# Side chains at the interface of a minibinder and a Leptospira protein

A site that mixes exposed hydrocarbon with charge asks two things of a binder: cover the nonpolar surface closely, and leave the neighboring polar groups with either water or a partner. Here that site lies on a putative cyclic-nucleotide binding protein from Leptospira, and the binder is a helical minibinder of 82 residues. Nothing here is measured, as the structures and the effects on binding all come from computation.

Target sequence: MGLKESLAKLSMINIKRGEVLFKEGVPSNGAMFFLFEGQLDIYKQIDGKHTKLRSILPGEFFGEMAIINNSPRAASIVVVSESAKLGIINRTTFVQMSQESPEFLFLLLKKVIERLYETDGKIRAIKRKQDEDSMISKSLPSLSNDGASASNEESLGQVPLNTFTDDAQSIGE

Starting binder: SELLLLMQFMGLFMPKDAFRNFMRMVEEEVREVAERHGRELDPNDPVQRFFRFVENATDEEFREFQRRAEEMVRRLLEENQQ

At the start, binder helix 1 lays L6, F9 and M10 against a surface that includes target I68, F94, L105 and L109. Helix 2 runs along target F106, I113 and Y117, and helix 4 reaches target I68, N70 and R91. Each trial modifies the incumbent, the best design so far, and is judged against it.

## Helix 4 and the target loop

Trial 1 is L76R, and predicted binding to the target is higher. Binder L76, in helix 4, rests against target I68 and R91, whereas the arginine lies along target N69. The binder repositions, so that its L77 now meets target I68 and N69 and makes a backbone hydrogen bond to N70, while binder F13 leaves target Q99. A long side chain with a polar tip plausibly suits this loop, and part of the benefit may come through its reseated neighbor. L76R is carried forward.

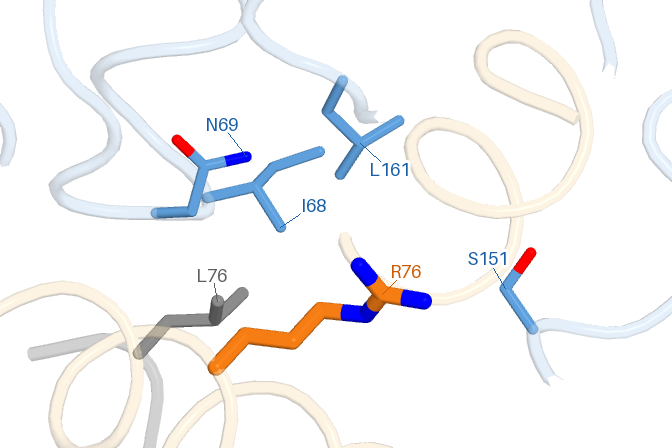
L76R beside target I68 and N69, with the old binder laid onto the new pose, the old side chain gray, the new one orange and target residues blue. The close-ups each come from a single predicted structure, whose polar contacts are dashed; the description keeps to bonds found in a majority of the models.

## The N-terminal end of helix 1

In trial 2, the E2N/P46R variant shows essentially unchanged binding in the model. Binder E2 sits near the like charge of target E64. Asparagine removes that pairing, keeps the contact with target M65 and hydrogen bonds to target D166. In helix 3, binder P46 has no stable partner, and the arginine only grazes target E153 and E154. The seemingly friendlier chemistry brings no net gain, and the incumbent stays.

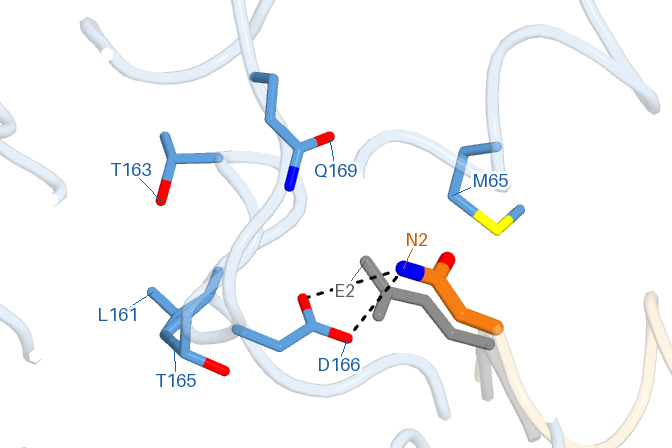
E2N with target M65, T165 and D166.

Trial 3 incorporates L3F/N80T, which is predicted to reduce affinity sharply. Binder L3 touches target V112 and I113, and phenylalanine extends that reach to L109 and L116. Near the binder's C-terminus, T80 adds a hydrogen bond to target N70. However, binder L6 loses target V112 and binder L77 loses target I68. The ring may lever the binder out of a better fit, although the two substitutions cannot be separated. Neither is kept.

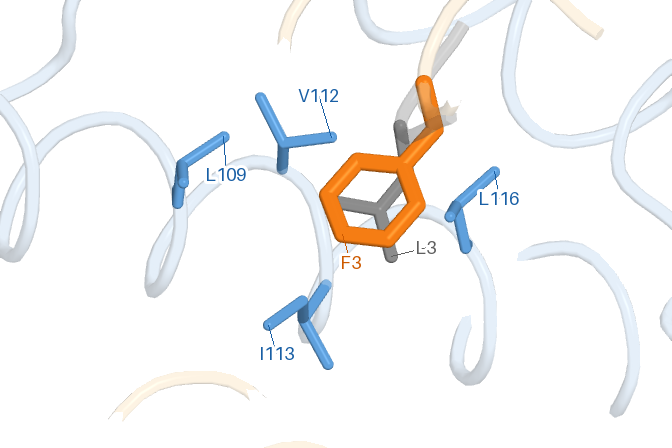
L3F among target L109, V112, I113 and L116.

For the E2M/M14A/V26S variant of trial 4, computed affinity falls far below the incumbent's. Binder M2 keeps the contact with target M65, and A14 gives up the loop methionine's faint touch on target L105. In helix 2, binder V26 sits against target F106 and L109, whereas serine only brushes L109 and I113. A small hydroxyl group facing hydrocarbon is a likely cost, though V26S is not tested alone. The incumbent stands.

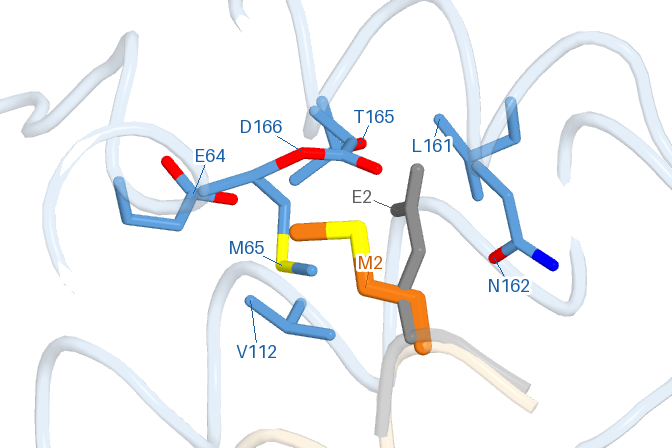
E2M with target E64, M65 and V112.

## The hydrophobic face and its charged borders

In trial 5, E29R/L77K is expected to make a much looser binder than the incumbent. At binder position 29 in helix 2, arginine forms a salt bridge with target E114 and retains K110 and I113, but loses F106. Binder K77 gives up the leucine's contacts with target I68, N69 and N70 and puts a positive charge near target R91. New interactions elsewhere, including a salt bridge from binder E2 to target R115, apparently do not compensate. The pair is dropped.

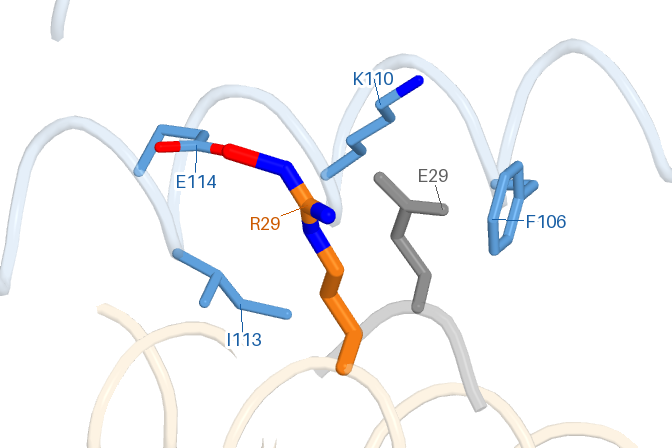
E29R with target F106, K110, I113 and E114.

The binder with L6F/L77A, trial 6, should bind far less avidly than the incumbent, by prediction. Binder L6 spans target E64, M65, I68, L109 and V112. Phenylalanine reaches target F94 and L108 at the expense of M65, L109 and V112. Binder A77 loses the hold on the target loop and scarcely reaches R91. Excess bulk at one position and too little at the other could each contribute, and neither is retained.

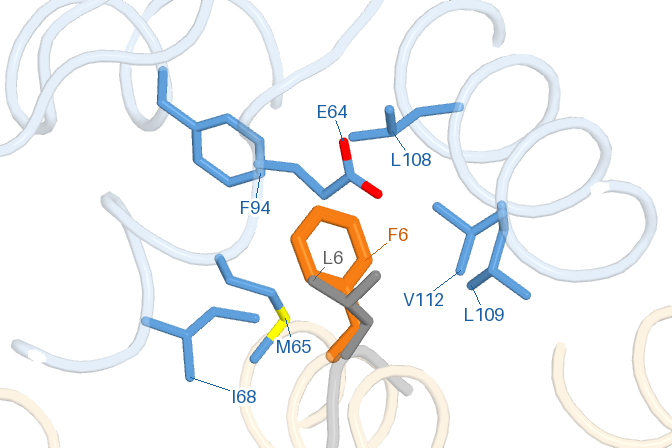
L6F among target I68, F94, L108, L109 and V112.

For E2R/F9W/E29Q, trial 7, modelled binding is much lower. Binder R2 still touches target M65, and W9 in helix 1 meets the same target residues as the phenylalanine: I67, I68 and F94. Binder Q29 loses target F106, and binder L77 slips off target I68. The larger indole may displace the binder, but these modest contact changes do not clearly explain so large a drop. The incumbent is unchanged.

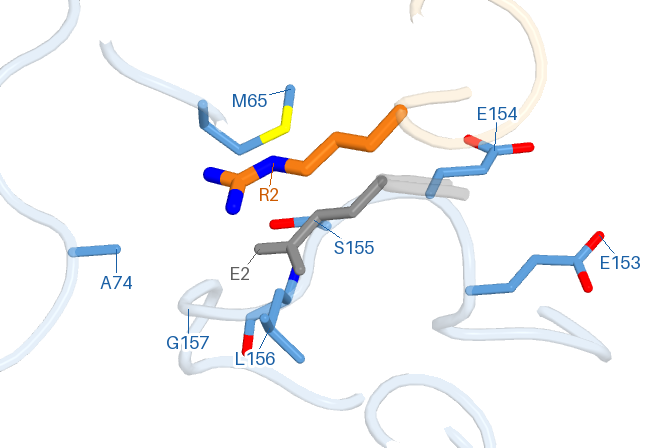
E2R with target M65, E153 and E154.

In trial 8, the L6S variant shows far poorer predicted binding. Serine only skims target M65, I68, L109 and V112, which the leucine contacts closely. The disturbance extends to helix 4, where binder L77 loses target I68, N69 and the hydrogen bond to N70. Because this substitution stands alone, the loss belongs to binder position 6. Leucine probably both fills a nonpolar hollow and steadies the pose, and it stays.

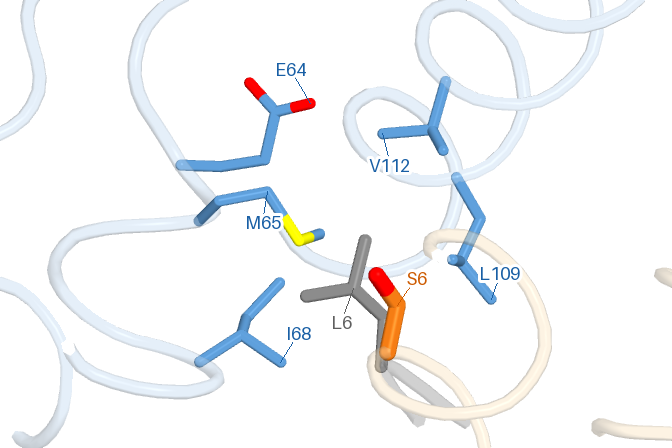
L6S among target M65, I68, L109 and V112.

Trial 9 incorporates F9Y/M10I, which is predicted to boost affinity. Both helix 1 positions keep their partners: binder Y9 lies against target I67, I68 and F94, and binder I10 against target L105 and L109. Tyrosine preserves the ring while adding a hydroxyl, and isoleucine has less flexibility to lose on binding than methionine. Either might help, but the contacts do not explain the gain. Both join L76R in the incumbent.

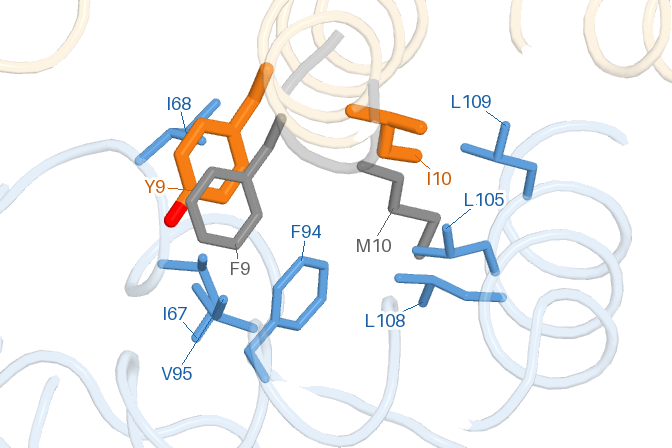
F9Y and M10I with target I67, I68, F94, L105 and L109.

## Around target R91 and F94

For the F13L/E61Q/L77R variant of trial 10, computed affinity rises relative to the incumbent. Binder R77 trades the leucine's side-chain packing at target I68 and N69 for hydrogen bonds to the backbone of I67 and I68, and keeps the backbone bond to N70. It also lies against target R91 despite their like charges.

In helix 1, binder L13 retains target F94 but releases V95 and S98, while binder position 61 stays out of contact. A guanidinium group is well suited to backbone carbonyls, which could outweigh the repulsion, although no variant isolates L77R. All three substitutions are carried forward.

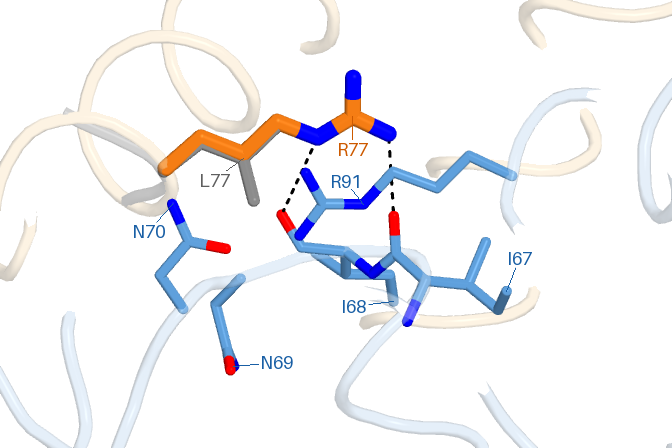
L77R with target I67, I68, N70 and R91, the old binder laid onto the new pose.

In trial 11, L5F/R77W is expected to give a looser binder than the incumbent. Binder position 5 moves from target M65 to I68. Binder W77 keeps a hydrogen bond to the backbone of target I67 and gains F94 and V95, but loses the bonds to I68 and N70. Binder Y9 also comes away from target I67 and I68. The added aromatic surface seems a poor exchange for that arrangement, and the pair is set aside.

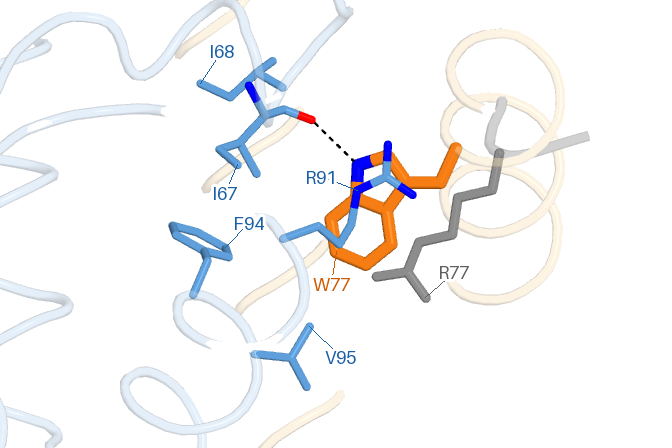
R77W with target I67, R91, F94 and V95, the old binder laid onto the new pose.

The binder with L13F/F53A/V73F, trial 12, is predicted to bind less avidly than the incumbent. Binder F13 meets target V95 in place of F94, and A53 in helix 3 still touches target F164 with a much smaller side chain. In helix 4, binder F73 presses against target I68, which the valine hardly reaches. Crowding there or lost support within the binder's helical bundle could be responsible. None of the three is kept.

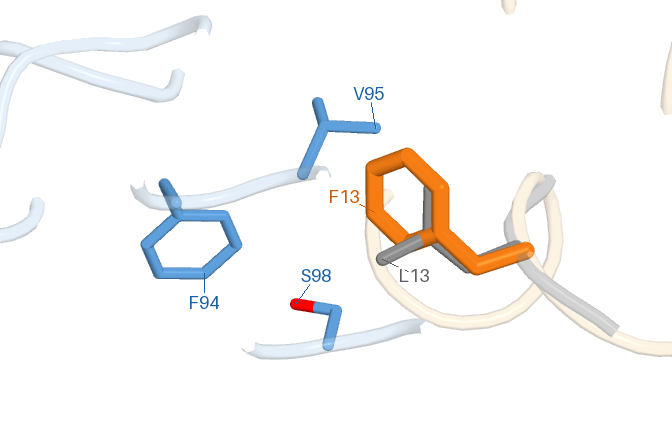
L13F with target F94, V95 and S98, the old binder laid onto the new pose.

## Facing the target's C-terminal stretch

For D45A, trial 13, modelled binding is about steady. Binder D45 occupies a loop with no lasting target contact, and alanine makes only a glancing one with target G157. As the pose adjusts, binder L3 picks up target L116 and binder E29 moves away from target E114. The carboxylate appears to matter little, and the incumbent stays.

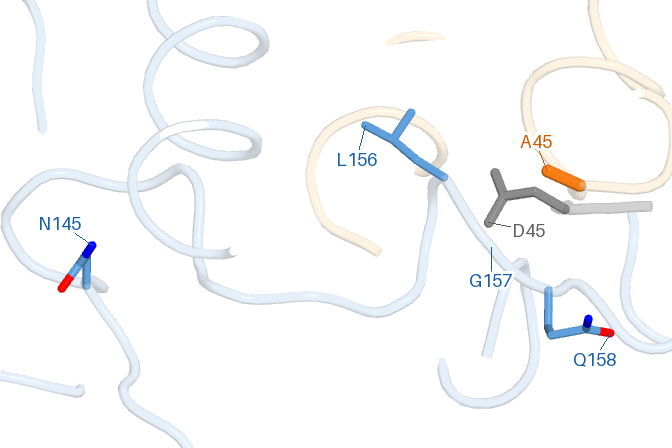
D45A near target L156, G157 and Q158.

In trial 14, the R49W/F50I variant shows practically unchanged predicted binding. Neither original helix 3 residue holds the target. Binder W49 finds target I171, while binder I50 remains out of contact. This polar stretch of the target may be mobile, so that a hydrophobic contact with it earns little. The substitutions are not adopted.

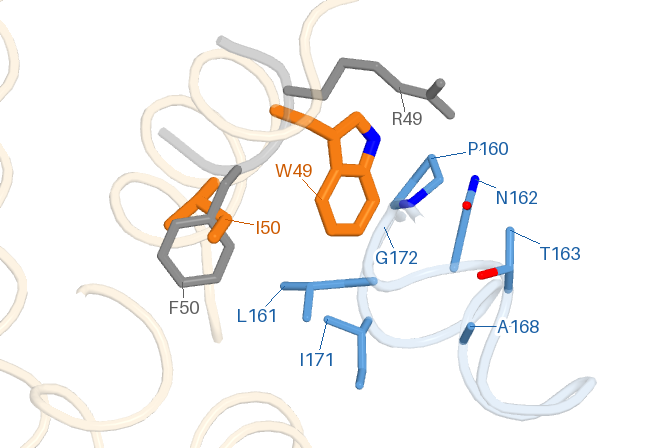
R49W and F50I with target L161, A168 and I171.

Trial 15 incorporates E2R alone, which is not expected to alter affinity appreciably. Arginine turns the binder's like-charge approach to target E64 into a salt bridge and keeps target M65. Water may screen charges at this end of helix 1, consistent with the level result for E2N/P46R. The outcome also suggests that the loss in trial 7 owes more to F9W or E29Q, though the background differs. The incumbent keeps E2.

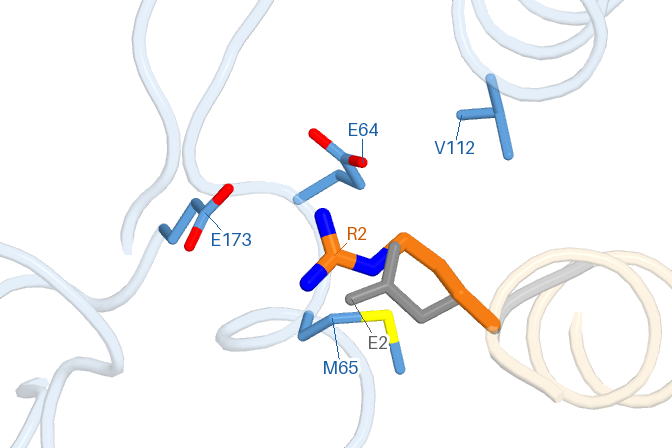
E2R with target E64, M65 and V112.

## Helix 2 against target L105 and F106

For the F22D/F65M/R68K variant of trial 16, predicted affinity falls steeply relative to the incumbent. Binder F22 covers target L105, F106 and L109, whereas aspartate makes only slight contact with L105. In helix 4, binder position 65 has no stable target partner either way, and K68 loses a marginal contact with target T165. Binder L6 also parts from target V112. Replacing a ring with a carboxylate on a nonpolar patch is the likeliest cause, though it is not isolated. The variant is dropped.

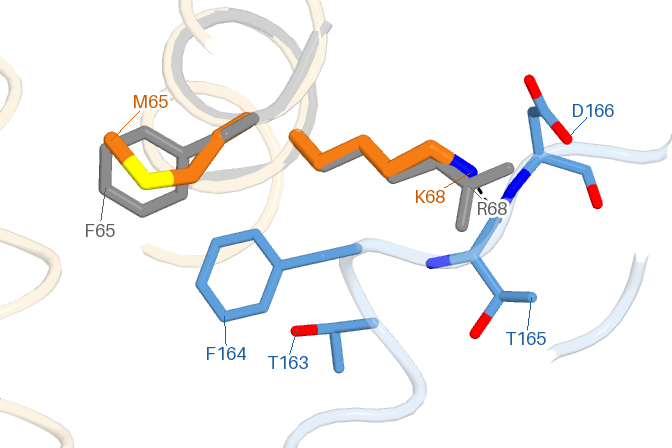
R68K and F65M near target F164 and T165, the old binder laid onto the new pose.

## The interface as a whole

The best design carries F9Y/M10I/F13L/E61Q/L76R/L77R. It is predicted to bind far better than the start, and its interface is modelled with confidence.

Final binder: SELLLLMQYIGLLMPKDAFRNFMRMVEEEVREVAERHGRELDPNDPVQRFFRFVENATDEQFREFQRRAEEMVRRRREENQQ

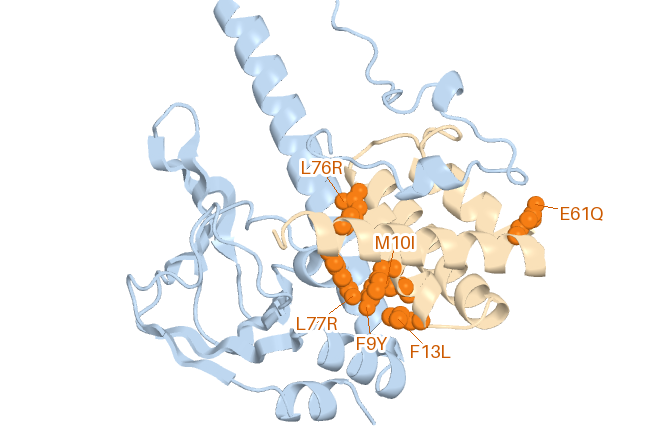
The final complex, with the target pale blue, the binder pale orange and the side chains that differ from the start as orange spheres.

The predictions favor a closely fitted nonpolar center. Binder L6, between target I68, L109 and V112, has the most direct support. Grouped substitutions also point to tyrosine at binder position 9, isoleucine at 10, and hydrophobic residues at 22 and 26 over target L105, F106 and L109. Around the target's N69 and N70 loop, they favor long side chains with polar tips: arginine at binder position 76 and, less certainly, at 77, where it bonds to the target backbone.

They disfavor small polar or charged residues at binder positions 6, 22 and 26. Variants with enlarged aromatic side chains at binder positions 3, 5, 6, 73 or 77, or tryptophan at 9, also lose ground, always alongside other substitutions. Changing the charge at binder positions 2, 45 or 49 makes little predicted difference. An extra contact at the margin appears to be worth less than keeping the hydrophobic face seated and the target loop engaged.